Tuning a nanobody against a bL12 C-terminal domain protein

An aspartate on one helix of the target lay where three binder residues converged, two offering hydrogen bonds and one bringing a like charge. Nearby were a largely hydrophobic strand and a loop near the target's N terminus. The target was a Streptomyces protein containing the C-terminal domain of large ribosomal subunit protein bL12, and the binder was a nanobody. All structures and effects on binding described here were computed, not measured at the bench.

Target sequence: MPDKYVLLVCDEVPHDVVLTDIGVRVLEVVQVVRRLTDLSLWRSKVLATQSPSLILVGVPQEDAEAAVTALREVGAQAEAREQPEPGFPSH

Starting nanobody: QLQLVESGGGLVQAGGSLRLSCTASGSTFDMGWFRQGPGKEREFVAVIYAITGRTYYVDSVKGRFTISRDNAKNTLYLQMNSLKSEDTAVYYCAARASADYTRLVYWGKGTRVTVSS

Predicted starting complex, target first:
């Protein structure tokens, strides 16, 4: 098992958060991305405006869902996508 | 490169309390505590998730240990109450520094806790 996921406990399955459409409230979405990723403002703008883009990679399900909710609240389209487990495909 | 420094370990009587700290050299995401007792594999103790603030504990410490963090100080805490001899271990801080959770988890050097009767 990769050491990368040692902090996922209690049968947590890693999820990705994908920003699929920034929408029209660009600056508000960029600030949400900044808060979620702790990137600089410039890096957050690059990431958010290059949709579809991966905002979070391999996070717990509840954190992924909270992030999607935060992005949607400012008019973006976003999805939480389950990662397959290494060596054990998950559907 | 993120550095983690634990402190607060020491010798304590059974039933006593101890507070561990872990100071990070920069911003962190999920953080947790692990421990390794004599002759044992390293085991999970507690985690706090960055986005939701949710916490989880290994069953043997539930109700006795509390994980918390102070983001302004880049510091993680473990309040340990009602200590038992079975809690004797080197305690390690672990943290993620990136929104890309496929990156490596960073580890501290550990702080020793010894619980005596």
């Amino acid at each position: 098992m990769p050491d990368k996921y040692v902090l996922l406990v209690c049968d947590e399955v890693p999820h990705d958060v994908v920003l699929t459409d920034i929408g029209v409230r660009v600056l508000e979405v960029v600030q949400v991305v900044r808060r979620l990723t702790d990137l600089s403002l410039w890096r957050s703008k690059v990431l958010a405006t290059q949709s579809p883009s991966l905002i979070l990679v391999g996070v717990p399900q509840e954190d992924a869902e909270a992030a999607v909710t935060a992005l949607r609240e400012v008019g973006a389209q976003a999805e939480a996508r389950e990662q397959p487990e290494p060596g054990f495909p998950s559907h | 490169q993120l550095q983690l420094v634990e402190s607060g370990g020491g010798l304590v009587q059974a039933g006593g309390s101890l507070r561990l700290s872990c100071t990070a050299s920069g911003s962190t995401f999920d953080m947790g505590w692990f421990r390794q007792g004599p002759g044992k594999e390293r085991e999970f103790v507690a985690v706090i998730y960055a986005i939701t603030g949710r916490t989880y504990y290994v069953d043997s410490v539930k109700g006795r240990f509390t994980i918390s963090r102070d983001n302004a100080k880049n510091t993680l805490y473990l309040q340990m109450n009602s200590l038992k001899s079975e809690d004797t271990a080197v305690y390690y801080c672990a943290a993620r520094a990136s929104a890309d959770y496929t990156r490596l988890v960073y580890w501290g050097k550990g702080t020793r806790v010894t619980v005596s009767s």

Residues are numbered sequentially along each chain, not by an antibody convention. Each round made one substitution in the template, meaning the best nanobody up to that point.

Round 1 tested Val47Tyr, replacing a framework valine that rested against target Leu7. Predicted affinity fell sharply, and the starting template was kept. The variant could not be placed reliably on the target, perhaps because a tyrosine ring was too large for the space beside that leucine.

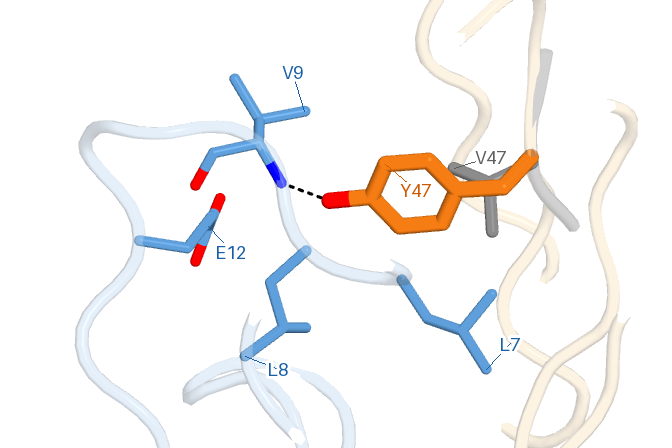
Val47Tyr, with the old side chain in gray, the new one in orange, and target Leu7, Leu8, Val9 and Glu12 in blue. Dashes in these pictures mark polar contacts in a single prediction; the discussion ignores those that don't recur across predictions.

In round 2, Thr102Tyr altered a residue of the binder's third complementarity-determining region (CDR3) that had no consistent target contact. The variant was far inferior by the score and was discarded. Its binding mode was uncertain, and no lost threonine contact could account for the result.

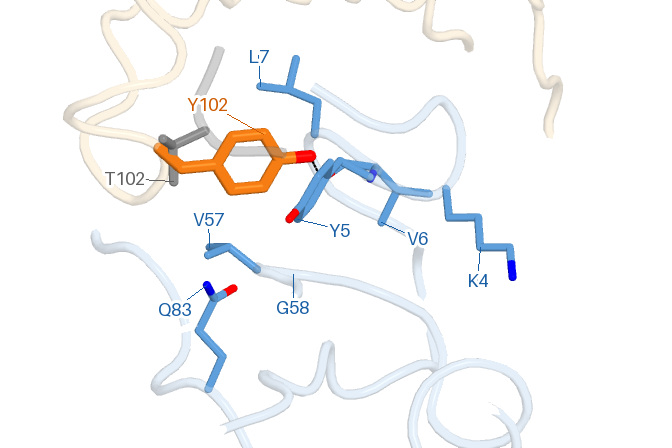
Thr102Tyr near target Lys4, Tyr5, Val57 and Gly58.

Round 3 made Tyr49Phe. The tyrosine had hydrogen-bonded to the backbone of target Leu7 and Val9 and leaned on target Pro60. The substitution was predicted to destabilize the complex severely and was dropped. No dependable arrangement emerged. Since phenylalanine lacks only the hydroxyl, that group probably anchored the target's N-terminal loop.

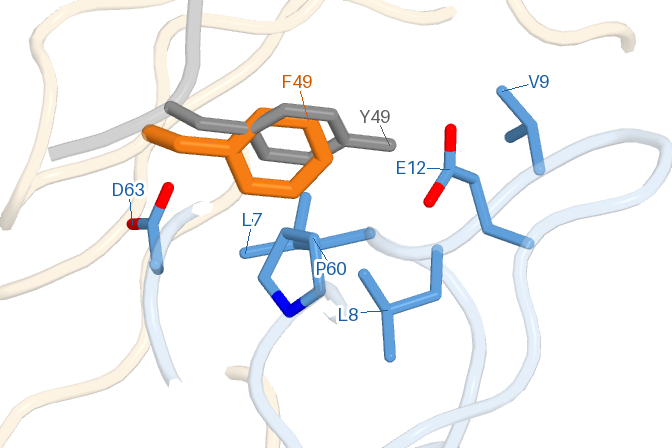
Tyr49Phe beside target Leu7, Val9 and Pro60.

Phe29Leu, in round 4, replaced a ring that only grazed target Leu36. This gave a much poorer predicted binder, leaving the template unchanged. The variant had no well-defined position on the target, a consequence that so slight a contact did not explain.

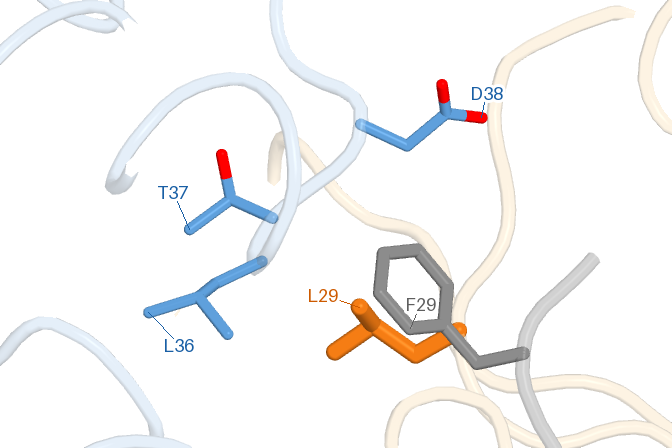
Phe29Leu with target Leu36, Thr37 and Asp38.

Round 5 introduced Arg54Tyr where the arginine lay against target Glu62 and formed a salt bridge with it. Predicted affinity fell steeply, so arginine stayed. The complex could not be modelled with confidence, plausibly because a neutral ring could not replace the charge pairing.

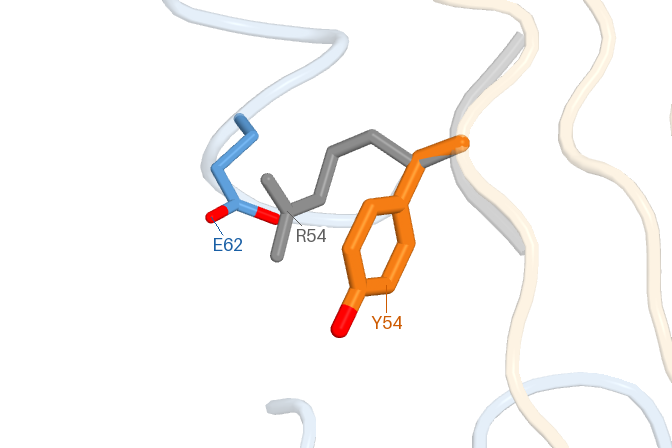
Arg54Tyr beside target Glu62, with the variant laid onto the earlier design's pose.

Round 6 tried Ile51Arg. The isoleucine had nestled against target Leu36, Leu56 and Asp63, while its backbone hydrogen-bonded to that aspartate. The variant was far inferior by the score and was set aside. It found no settled binding mode. Despite the nearby acid, the two leucines probably called for a compact, nonpolar partner.

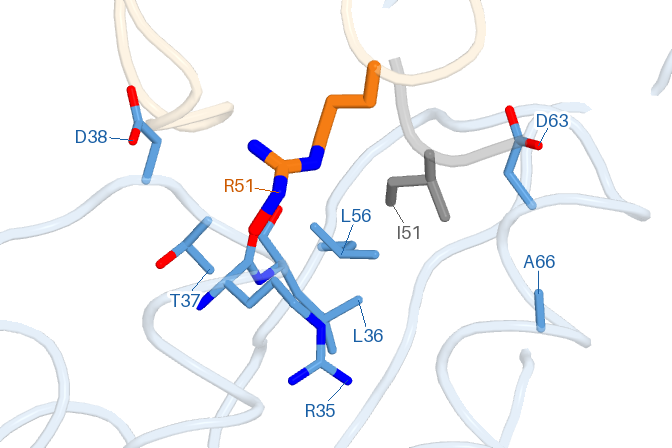
Ile51Arg among target Leu36, Leu56 and Asp63.

In round 7, Tyr101Gln exchanged a CDR3 ring that lay on target Val57 for a polar amide. Strong destabilization of the complex was predicted, and the template stood. The variant's placement was unreliable, possibly because glutamine offered too little nonpolar surface to the valine.

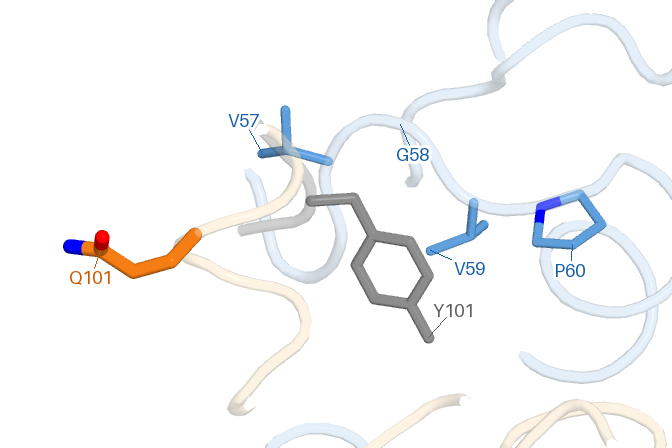
Tyr101Gln near target Val57 and Gly58, with the variant laid onto the earlier design's pose.

Ala94Ile, in round 8, enlarged a residue in marginal contact with target Leu7. Predicted affinity fell a long way, and alanine was retained. No convincing complex was obtained. The branched side chain may have crowded either the leucine or the binder's own neighboring residues.

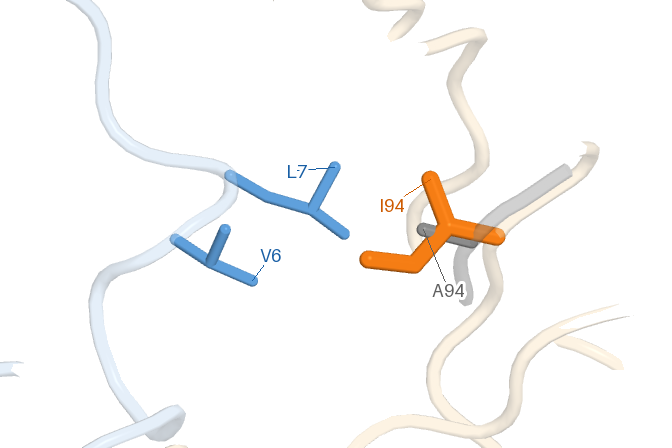
Ala94Ile next to target Val6 and Leu7.

Round 9 made Thr52Arg at a threonine that touched target Glu62 and Asp63 and hydrogen-bonded to the latter. The result was a far poorer predicted binder and was rejected. Its orientation on the target was unresolved. A short hydrogen-bonding side chain apparently suited this acidic helix better than a long, positively charged one.

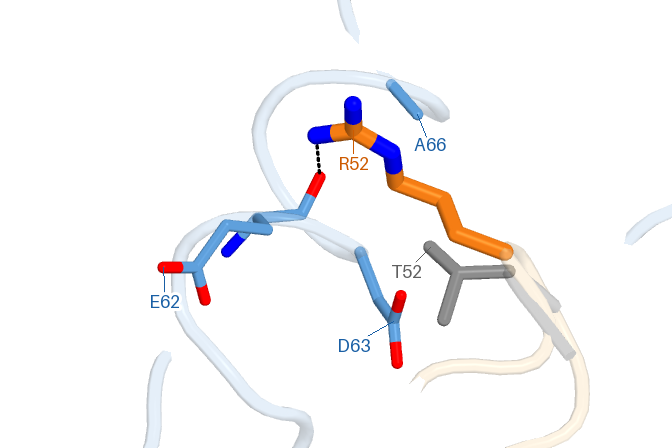
Thr52Arg facing target Glu62, Asp63 and Ala66.

Round 10 tested Tyr101Arg, at the tyrosine that rested on target Val57. Predicted affinity rose, and the variant became the template. Arg101 hydrogen-bonded to the backbone of target Leu54. Elsewhere, binder Arg103 gained contacts with target Tyr5 and Gly58, while binder Ala99 left target Thr37. The benefit may have come from arginine's reach to the strand or from a broader resettling of CDR3.

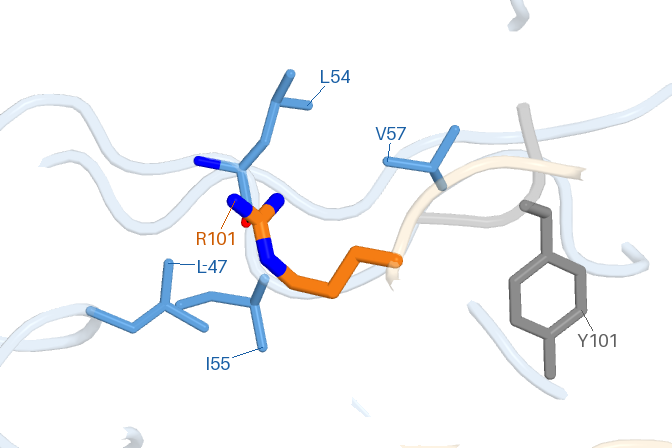
Tyr101Arg with target Leu54, Ile55 and Val57, the old binder laid onto the new pose.

In round 11, Ala97Pro changed a CDR3 residue with no persistent target contact. It was inferior by the score and was not kept. Proline made no lasting contact either, so the interface offered no explanation, although its ring may have restricted the loop's backbone unfavorably.

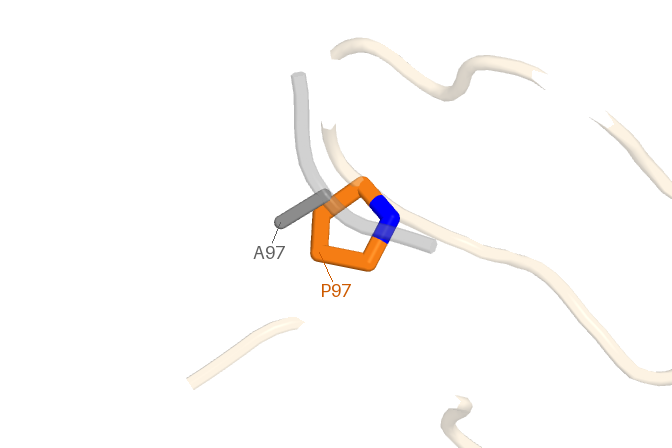
Ala97Pro, with no target residue close enough to be drawn.

Round 12 made Arg101Val, removing the side chain that hydrogen-bonded to the backbone of target Leu54. Predicted affinity was essentially unchanged, and the template kept arginine. Val101 sat against target Val57, binder Val105 gained contact with target Asp3, and binder Arg103 lost target Gly58. The hydrogen bond thus seemed dispensable, with modest nonpolar packing serving about equally well.

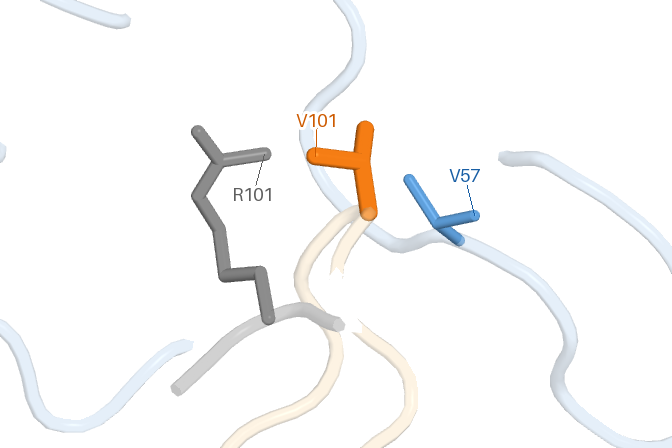
Arg101Val beside target Val57, the old binder laid onto the new pose.

Arg54His, in round 13, replaced an arginine that by now formed salt bridges with both Glu12 and Glu62 of the target. It was predicted to destabilize the complex greatly and was abandoned. No trustworthy placement resulted. Histidine is shorter and mostly uncharged, so this result, like that for tyrosine, suggested a need for a long, positive side chain.

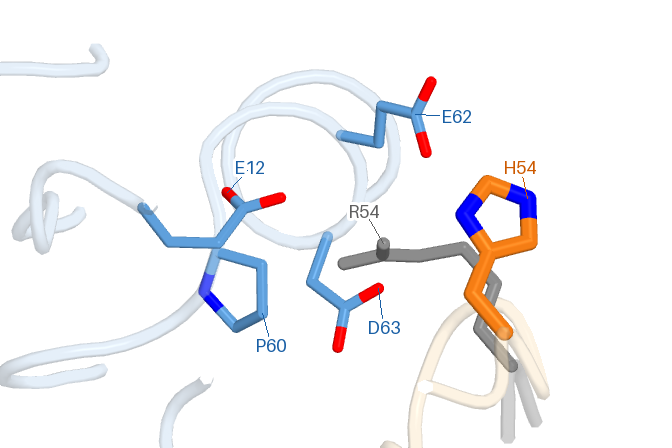
Arg54His with target Glu12, Pro60, Glu62 and Asp63.

Round 14 tested Arg103Gly, deleting a side chain that lay against target Tyr5, Val57 and Gly58. The variant was a better predicted binder and became the template, carrying Arg101 with it. Gly103 merely brushed target Lys4, while binder Tyr56 gained contact with target Glu12. Glycine's small size or backbone freedom may have let CDR3 sit more comfortably, outweighing the lost packing.

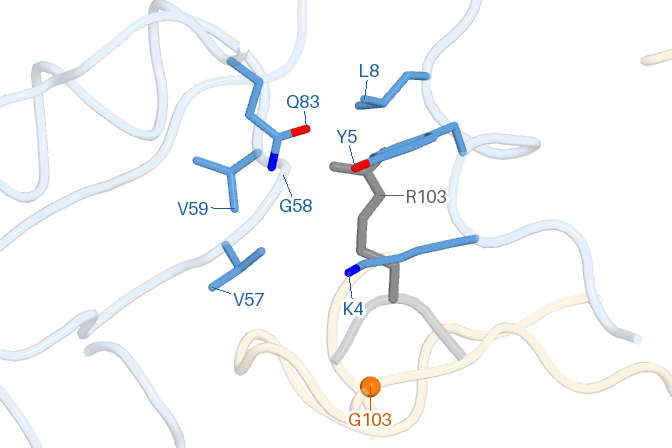
Arg103Gly near target Lys4, Tyr5, Val57 and Gly58.

Round 15 introduced Phe29Met. In this template the phenylalanine was seated on target Leu56 and Val59. Predicted affinity fell, and the ring was retained. Met29 touched target Thr37 instead. Binder Arg101 gained hydrogen bonds to the backbone of target Leu54 and Ile55, but binder Tyr56 left target Glu12, and binder Ala99 lost a backbone-to-backbone hydrogen bond with target Val57. The ring probably helped hold the binder against the hydrophobic strand.

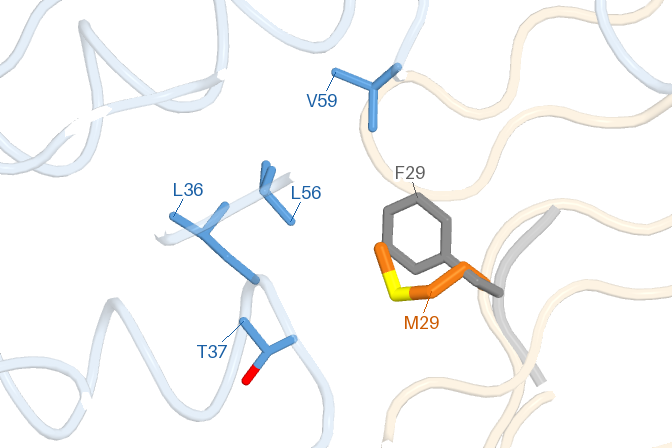
Phe29Met among target Leu36, Thr37, Leu56 and Val59.

In round 16, Phe29Leu was tried on the current template, where the ring contacted target Leu56 and Val59. The variant was inferior by the score and was passed over. Leu29 also turned to target Thr37, and the same Tyr56 and Ala99 contacts of the binder disappeared. New hydrogen bonds from binder Ser27 and Ser98 to the backbone of target Asp38 and Thr37, respectively, did not compensate. Hydrophobicity alone seemed insufficient without phenylalanine's size and shape.

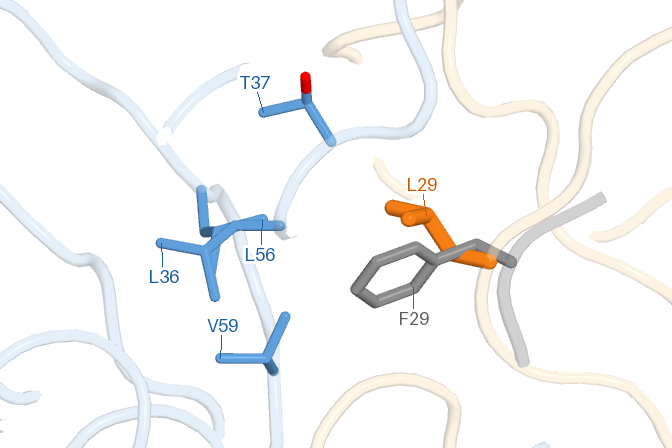
Phe29Leu among target Leu36, Thr37, Leu56 and Val59.

Round 17 made Arg101Gly, at an arginine that now only skimmed target Lys4, Leu54 and Val57. It gave a poorer predicted binder, so arginine remained. Gly101 kept just a faint contact with target Val57. Such small contact changes explained little, though another glycine may have left the loop too flexible.

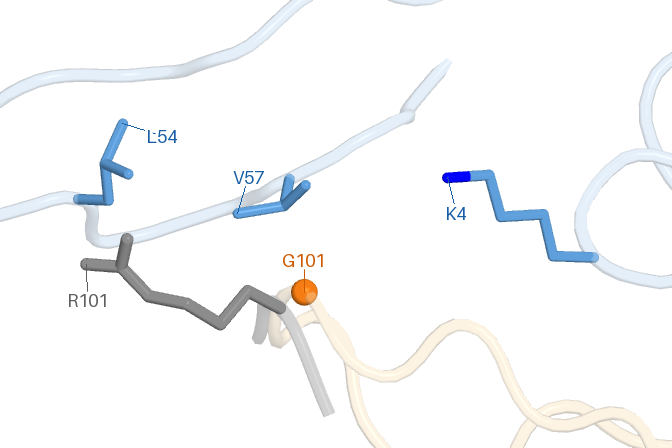
Arg101Gly with target Lys4, Leu54 and Val57.

Val105His, in round 18, replaced a valine tucked against target Asp3, Lys4, Val6 and Leu7. Predicted affinity fell sharply, and the template was unchanged. The binder shifted on the target, and His105 retained only Val6 of those partners. Binder Tyr56 lost target Glu12, and binder Ala99 lost its hydrogen bond to target Val57. The larger, more polar ring probably fitted this loop badly enough to disturb distant contacts.

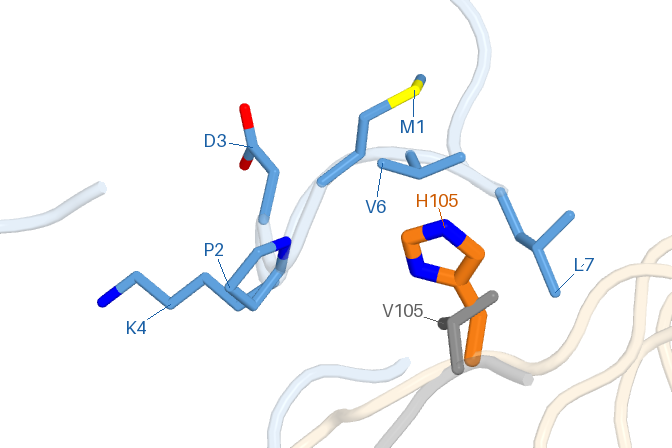
Val105His against target Asp3, Lys4, Val6 and Leu7.

The best design overall was that of round 14, which combined Tyr101Arg and Arg103Gly. It was far superior to the starting nanobody by the score, and its interface was predicted with confidence.

Final nanobody: QLQLVESGGGLVQAGGSLRLSCTASGSTFDMGWFRQGPGKEREFVAVIYAITGRTYYVDSVKGRFTISRDNAKNTLYLQMNSLKSEDTAVYYCAARASADRTGLVYWGKGTRVTVSS

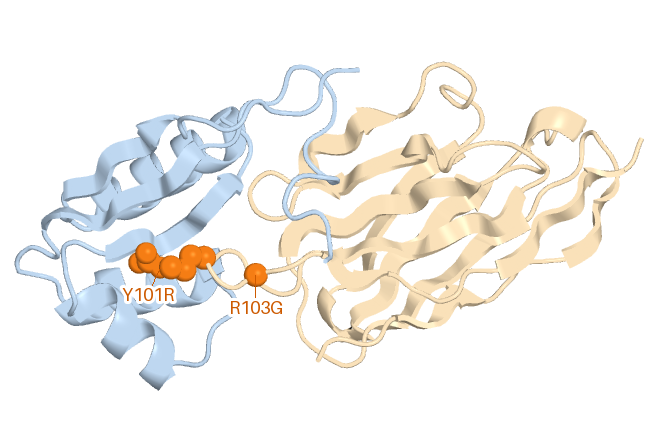
The whole final complex, with the target in pale blue, the binder in pale orange, and the Tyr101Arg and Arg103Gly sites as orange spheres.

The predictions favored a binder that covered Val6, Leu7 and Val9 of the target's N-terminal loop with closely fitting nonpolar residues. On the binder, that meant small side chains at Val47, Ala94 and Val105, and the hydroxyl of Tyr49 to bond with the target backbone. Binder Phe34, Phe44, Tyr56 and Trp107 also lined this surface but were never varied. Around the target's acidic helix, the predictions favored nonpolar Ile51, short, hydrogen-bonding Thr52 and positively charged Arg54, the last bridging target Glu12 and Glu62.

Along the target's hydrophobic strand, the preferred binder had an aromatic Phe29 and a backbone hydrogen bond from Ala99, with arginine or valine at position 101 and glycine at 103. The predictions argued against added bulk at binder positions 47, 94, 102 and 105, proline at 97, glutamine or glycine at 101, and loss of the charge at 54. They also disfavored arginine at 51 or 52, however inviting the charge of target Asp63 appeared.